# Fitting a nanobody to a DUF3168 protein

How does a binder grip a surface that mixes oily side chains with acidic ones? Nonpolar groups favor burial, while carboxylates and exposed backbone give up water reluctantly unless offered a polar partner. This site, on a DUF3168 domain-containing protein from Alphaproteobacteria, poses both problems.

Target sequence: MEADIYAALEPLGHPTLWGGFDDFGPGEAFPRITIQRISNATGYSLKSRADVETARIQVNVYSDDADQVFALARQVSQTLTDYRGGSVIRCKEISRRDGTTPSGGDVIRLQMLDIQVRYRA

Starting nanobody: QVQLQESGGGLVQAGGSLRLSCAASGIISSFNFMAWYRQTPGKQRERIAIITPSDRAYYVDSVKGRFTISRDDAKNTMYLQMNSLIPEDTAVYYCNLILFSDGRQGEFWGRGTQVTVSS

Folding the sequences together gives this model.
Amino acid sequence: MEADIYAALEPLGHPTLWGGFDDFGPGEAFPRITIQRISNATGYSLKSRADVETARIQVNVYSDDADQVFALARQVSQTLTDYRGGSVIRCKEISRRDGTTPSGGDVIRLQMLDIQVRYRA
Amino acid sequence: QVQLQESGGGLVQAGGSLRLSCAASGIISSFNFMAWYRQTPGKQRERIAIITPSDRAYYVDSVKGRFTISRDDAKNTMYLQMNSLIPEDTAVYYCNLILFSDGRQGEFWGRGTQVTVSS
Repeated sequence: MEADIYAALEPLGHPTLWGGFDDFGPGEAFPRITIQRISNATGYSLKSRADVETARIQVNVYSDDADQVFALARQVSQTLTDYRGGSVIRCKEISRRDGTTPSGGDVIRLQMLDIQVRYRA
Repeated sequence: QVQLQESGGGLVQAGGSLRLSCAASGIISSFNFMAWYRQTPGKQRERIAIITPSDRAYYVDSVKGRFTISRDDAKNTMYLQMNSLIPEDTAVYYCNLILFSDGRQGEFWGRGTQVTVSS
């Protein structure tokens, strides 16, 4: 599942990591993407004999330009909503939140997309 | 069990170079992230470089242009080439590996290697 989501988003052409909130250095190009599994926000799919499970992931989109954040978040949602690849059957955006990172310099804006992933385990 | 072992640390004069190695033992899936962290006494570890499954590399500003992360999948070894070293680079350097298997994430650390840059 994780490799397939990464493969869907990396071709968008921006720095992309699997990990928590912004792990990039301040000099790395904007916009940027990080992806994490939300173990606390996901009710675990109970182990079933059916081959299909559900997971929740958070996709974080960062920029110093709010228009870039909105544009990339829209691209991410469009890319994932119809995505089927490898073990992934489909994805759906559940919600998104706006935010800013604490400033040690420039203000970094972000959107956090909560994505439901259905996949073959 | 995956184990990581750093080597190549030591004492070097400012302006000099070192190459750190991180050898991984055990079975490692192709979808993984490897990173170098460093830590000075009394401070938290900071990630200074990371390499993605597609071999893209990202750096913090303080090392960008001076350090190069790379790996040799045939040897299960990651490297950090450190050039133009300055006294501020003095730290214990740690190797980090994040793996994904069966929808689970595993994180592994090396024991660290000391790098000391003298003026």

All structures and binding outcomes here are computed predictions, not measurements. Numbering runs sequentially along each chain rather than by an antibody scheme. Every substitution is in the binder, whose recognition loops are CDR1, CDR2 and CDR3.

## Tyr58His

Q: Tyr58 in CDR2 rests against the target's Pro15, Leu17 and Glu28. Is histidine here an improvement over the starting design?

A: No, it is a predicted step backward, with no reliable bound arrangement. The smaller, more polar ring probably covers the proline and leucine less well.

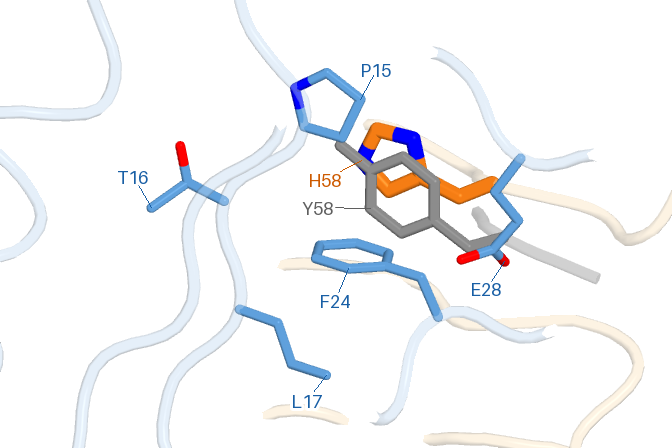
Tyr58His, with the old side chain gray, the new one orange, and target residues including Pro15, Leu17 and Glu28 blue. These views use one predicted model apiece and draw its polar contacts as dashes; the text goes by what most predictions agree on, which may be fewer bonds.

## Phe33Ser

Q: Phe33 in CDR1 lies against the target's Tyr6, Leu17 and Trp18. Is the binder improved by serine?

A: It appears not; predicted binding worsens sharply, and the complex is uncertain. Removing the ring likely leaves this hydrophobic patch uncovered.

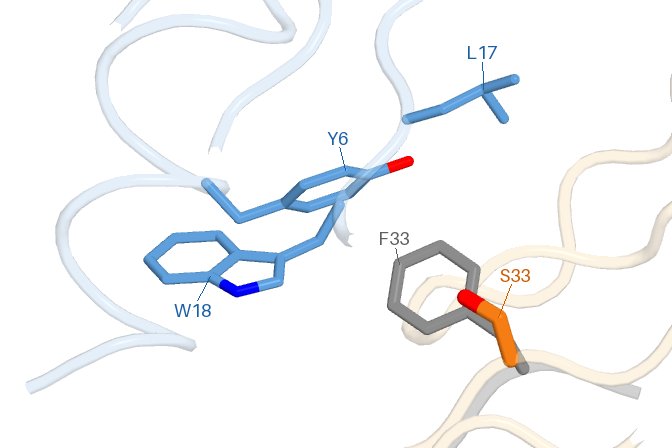
Phe33Ser beside target Tyr6, Leu17 and Trp18.

## Phe31Tyr

Q: Phe31, also in CDR1, meets Glu2, Ala3 and Tyr6 on a target helix. Does tyrosine disrupt the association?

A: Yes, modelled association is severely disrupted, leaving no dependable contacts to inspect. Only a hydroxyl is added, so perhaps it lacks room or a hydrogen-bond partner.

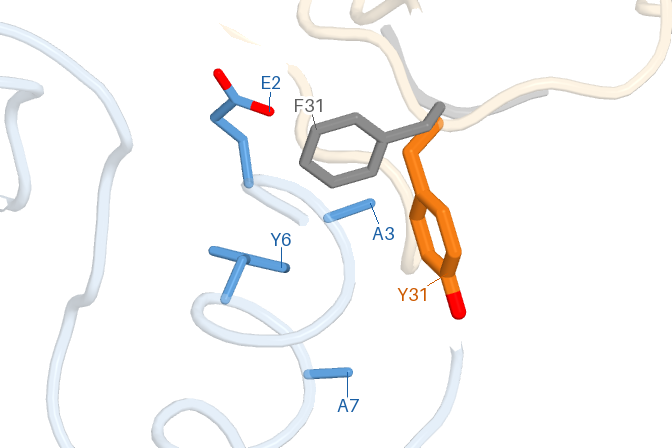
Phe31Tyr beside target Glu2, Ala3, Tyr6 and Ala7.

## Phe31His

Q: Would replacing Phe31 with histidine, against the same helix, mature affinity?

A: No, it greatly erodes predicted affinity, and the binder's placement is unclear. A flat ring alone seems insufficient when it is smaller and more polar.

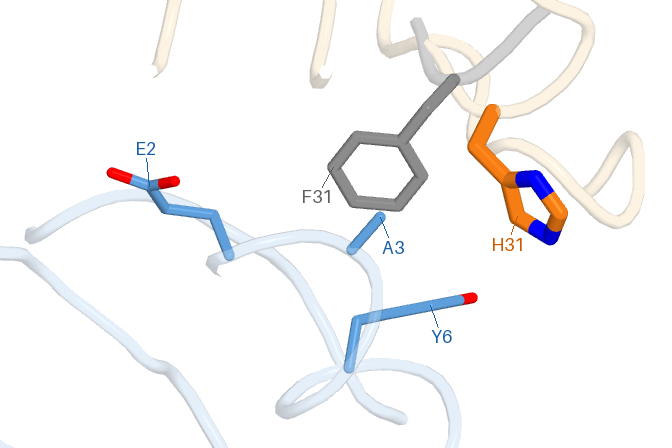
Phe31His with target Glu2, Ala3 and Tyr6.

## Tyr58Lys

Q: Lysine replaces the Tyr58 ring that touches target Pro15, Leu17 and Glu28. Is this an improvement over the best design so far?

A: No, it is a large predicted step backward, without a trustworthy structure. Any attraction to the glutamate apparently fails to repay the loss of a broad ring.

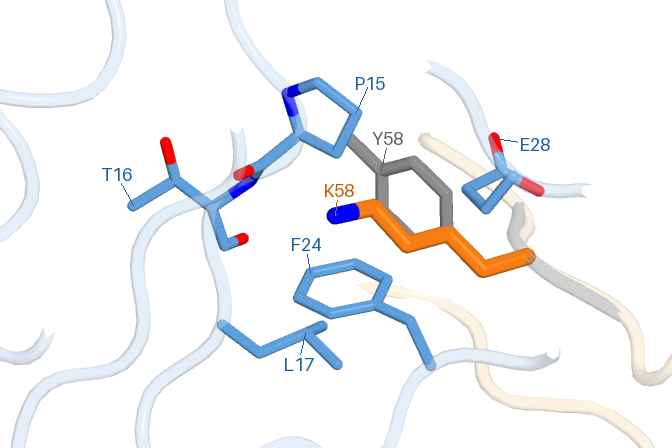
Tyr58Lys laid onto the earlier design's pose, near target Pro15, Leu17 and Glu28.

## Phe31Val

Q: Is the binder improved by valine where Phe31 meets target Glu2, Ala3 and Tyr6?

A: It appears not; computed binding is much worse and the contacts are unresolved. Valine is nonpolar but may be too short to reach across the helix.

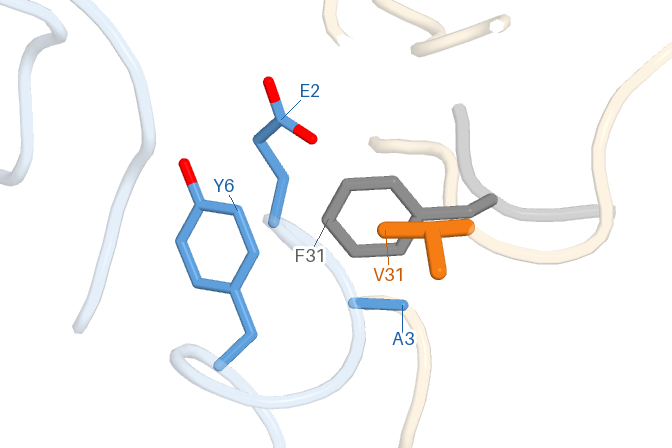
Phe31Val near target Glu2, Ala3 and Tyr6.

## Phe33Val

Q: Does swapping Phe33 for valine, over target Tyr6, Leu17 and Trp18, disrupt association?

A: Yes, predicted association suffers badly, and no clear binding mode emerges. Together with serine, this suggests that the patch needs a large side chain.

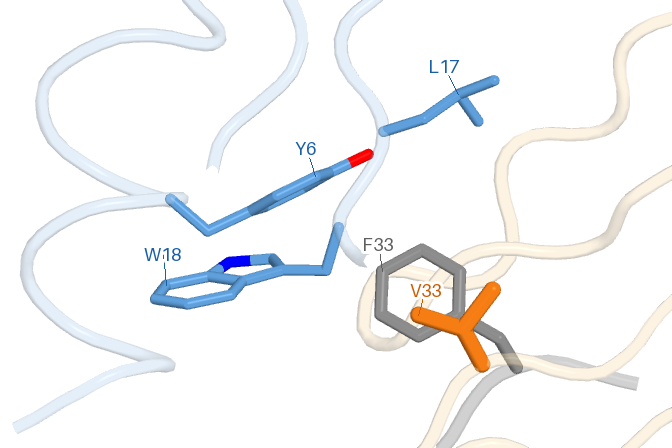
Phe33Val with target Tyr6, Leu17 and Trp18.

## Phe31Ile

Q: Would isoleucine, replacing Phe31 against the target helix, count as affinity-maturing?

A: No, expected affinity falls steeply, and the geometry is unsettled. One more carbon than valine apparently cannot make a branched chain serve as a flat ring.

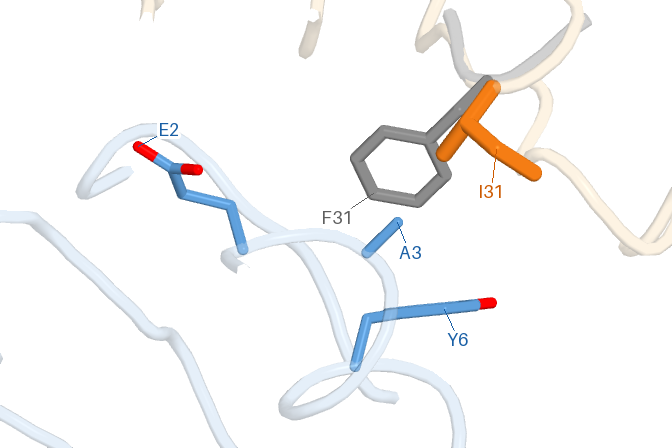
Phe31Ile beside target Glu2, Ala3 and Tyr6.

## Phe31Leu

Q: Leucine branches at the same carbon as Phe31, the partner of target Glu2, Ala3 and Tyr6. Is it an improvement there?

A: No, it is a long step backward in the prediction, with no convincing complex. Similar branching and oiliness seem unable to replace the aromatic face.

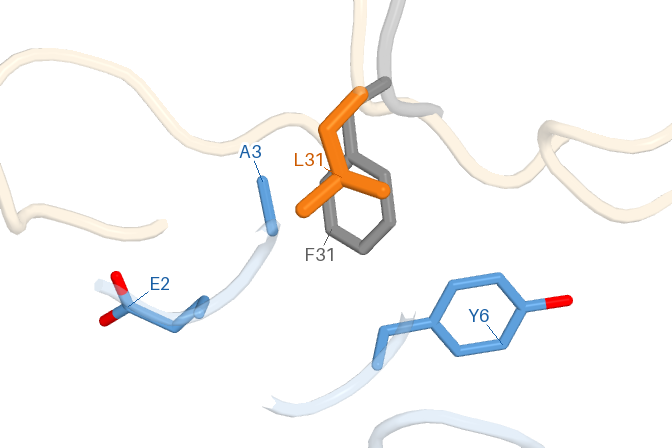
Phe31Leu with target Glu2, Ala3 and Tyr6.

## Gly103Leu

Q: Gly103 in CDR3 only grazes the target's Glu2 and Arg37. Is the binder improved by leucine?

A: It appears not; predicted binding worsens, and the fit is uncertain. Leucine may crowd these charged residues, or the loop may need glycine's backbone freedom.

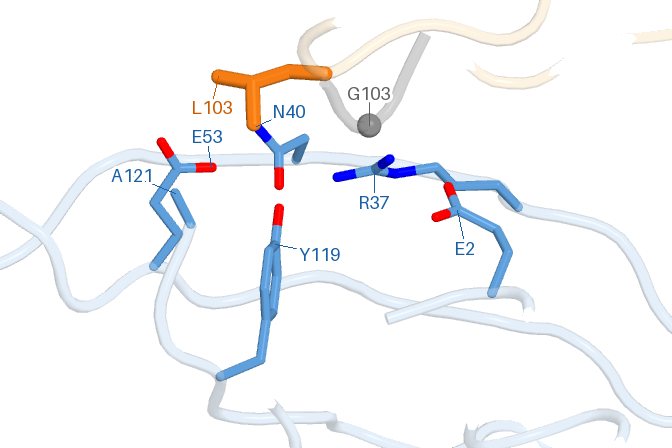
Gly103Leu amid target residues including Glu2, Arg37 and Tyr119.

## Phe31Ser

Q: Does trading the helix contact of Phe31 for a small, polar serine disrupt association?

A: Yes, modelled association is heavily disrupted. No firm contacts can be assigned, but serine presumably supplies little of the lost nonpolar surface.

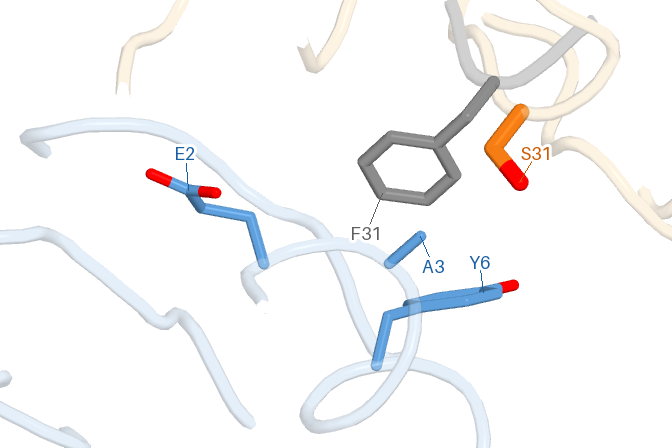
Phe31Ser near target Glu2, Ala3 and Tyr6.

## Phe31Arg

Q: Phe31 touches the target's acidic Glu2 as well as Ala3 and Tyr6. Would positively charged arginine mature affinity?

A: No, predicted affinity erodes greatly, with no credible bound structure. A snug fit seems to matter more here than complementary charge.

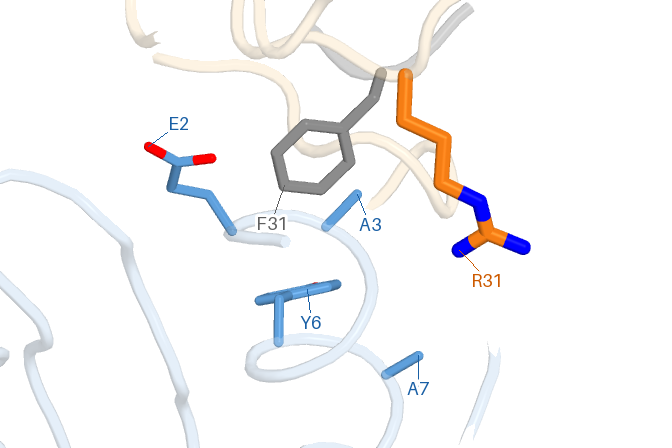
Phe31Arg beside target Glu2, Ala3, Tyr6 and Ala7.

## Phe33Trp

Q: Tryptophan enlarges the Phe33 ring that covers target Tyr6, Leu17 and Trp18. Is this an improvement over the best design so far?

A: No, predicted binding is on par, so the starting sequence stays. Trp33 keeps those contacts and hydrogen-bonds to the backbone of target Thr16, while binder Thr52 bonds to target Tyr6.

Binder Arg47 trades its backbone bond with target Asp23 for a salt bridge to Glu28, but nears the target's like-charged Arg32. Binder Tyr58 loses touch with that glutamate. The gains and losses may cancel.

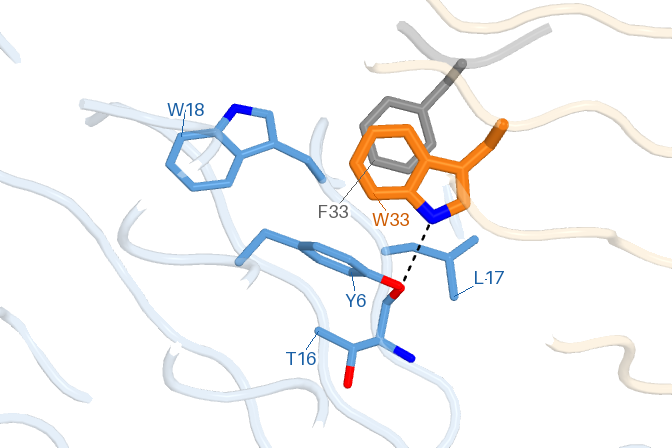
Phe33Trp with target Tyr6, Thr16, Leu17 and Trp18.

## Phe31Met

Q: Is the binder improved by methionine where Phe31 leans on target Glu2, Ala3 and Tyr6?

A: It appears not; predicted binding worsens, though less than with the other replacements here. The placement is unreliable, but a long, flexible, nonpolar chain may partly imitate the ring.

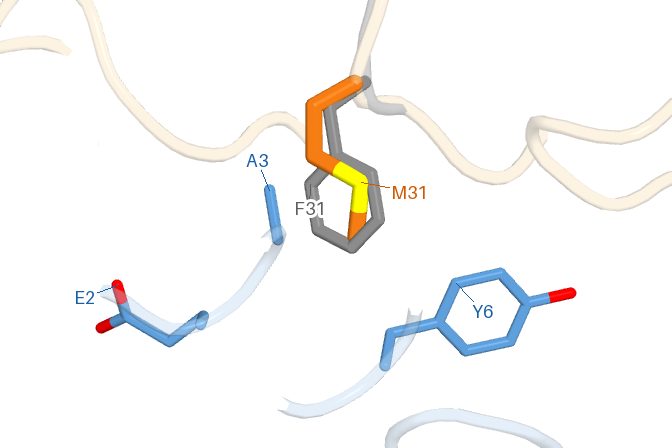
Phe31Met near target Glu2, Ala3 and Tyr6.

## Ile98Arg

Q: Ile98 in CDR3 makes no consistent contact with the target. Does arginine here disrupt association?

A: No, predicted association is promoted, and this becomes the best design so far. Arg98 forms a salt bridge with target Asp23. Binder Phe31 also reaches target Trp18, and target Glu28 pairs with binder Arg47 while losing contact with binder Tyr58. A long, positive side chain probably puts an idle position within reach of the acidic loop.

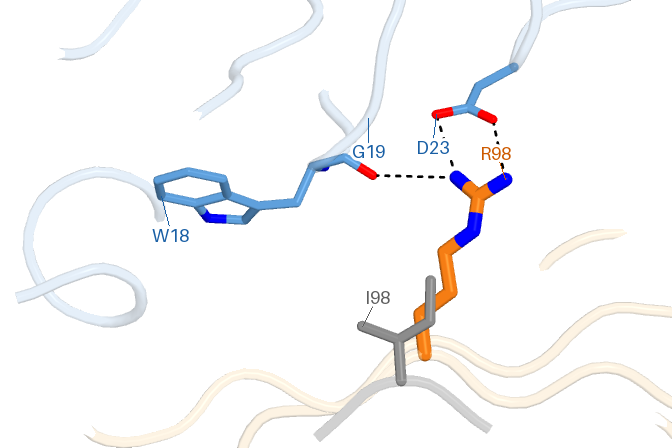
Ile98Arg beside target Trp18, Gly19 and Asp23.

## Arg56Ile

Q: Arg56 in CDR2 lies against target Glu10 and forms a salt bridge with it. With Arg98 retained, would isoleucine at position 56 mature affinity?

A: No, computed affinity stays about flat, and Arg56 is kept. Ile56 merely brushes the glutamate, while binder Val60 gains contact with target Gly25. The salt bridge may be worth little, as is common when water competes for the charges.

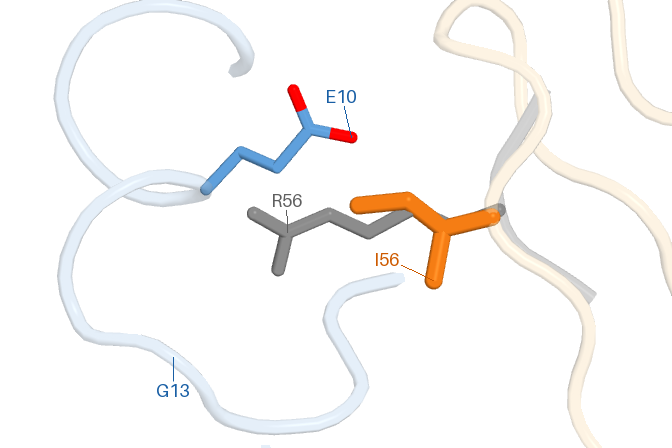
Arg56Ile with target Glu10 and Gly13.

## Arg56Asn

Q: Is neutral asparagine an improvement over Arg56, which pairs with target Glu10?

A: No, it is predicted to be on par and is not carried forward. Asn56 hydrogen-bonds to the glutamate instead. Charged, polar and nonpolar residues fare alike here, suggesting a tolerant position.

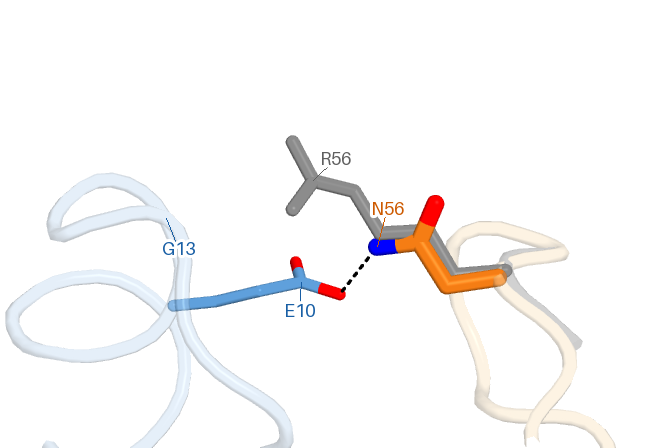
Arg56Asn near target Glu10 and Gly13.

## Phe33Tyr

Q: Tyrosine adds a hydroxyl to Phe33, which sits on target Tyr6, Leu17 and Trp18. Is the Arg98 binder improved by it?

A: It appears so; predicted binding strengthens, and the substitution is kept. Tyr33 preserves those contacts, adds target Thr16, and hydrogen-bonds to the backbone of Thr16 and Trp18. It probably succeeds by satisfying the strand's polar groups while still covering the hydrophobic patch.

Elsewhere, binder Arg47 gains a salt bridge to target Asp23, binder Ser54 shifts its hydrogen bond from target Glu10 to Tyr6, and binder Ile50 leaves target Leu17.

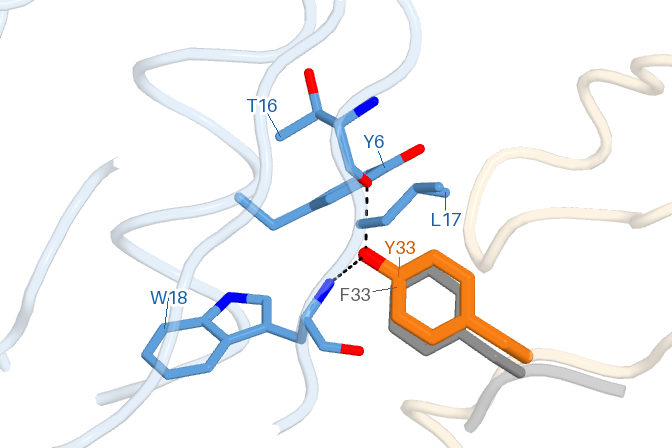
Phe33Tyr beside target Tyr6, Thr16, Leu17 and Trp18.

## Phe33Tyr + Ile98Arg

The best design overall carries Phe33Tyr + Ile98Arg: QVQLQESGGGLVQAGGSLRLSCAASGIISSFNYMAWYRQTPGKQRERIAIITPSDRAYYVDSVKGRFTISRDDAKNTMYLQMNSLIPEDTAVYYCNLRLFSDGRQGEFWGRGTQVTVSS

It is predicted to bind far better than the start, with moderate confidence in the modelled interface. In this final structure, binder Arg98 rests against target Phe21 and binder Arg47 pairs with target Asp23 and Glu28, so the benefit of Arg98 may not depend on one fixed salt bridge.

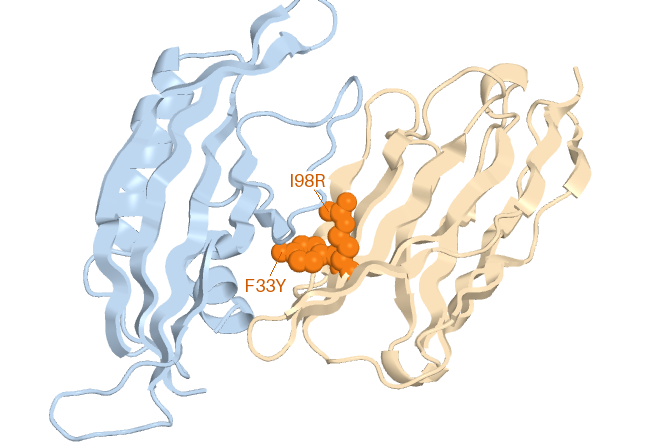
The final complex, with the target pale blue, the binder pale orange, and the Phe33Tyr + Ile98Arg side chains as orange spheres.

## What this target wants

The predictions favor aromatic binder residues over the target's helix and neighboring strand. Position 31 wants phenylalanine, since every replacement tried, even tyrosine, fares worse. Position 33 wants a large ring, ideally tyrosine, which also bonds to the target backbone. Position 58 prefers tyrosine to histidine or lysine. Binder Phe100 also covers target Glu2 and Trp18, though no design tests it.

Near the target's acidic loop, the predictions favor arginine at binder position 98, alongside the untested framework Arg47. Position 56 accepts quite different side chains. They argue against shrinking the rings at 31, 33 and 58, trading a ring for a positive charge just because an acid is nearby, or putting bulky leucine in place of Gly103.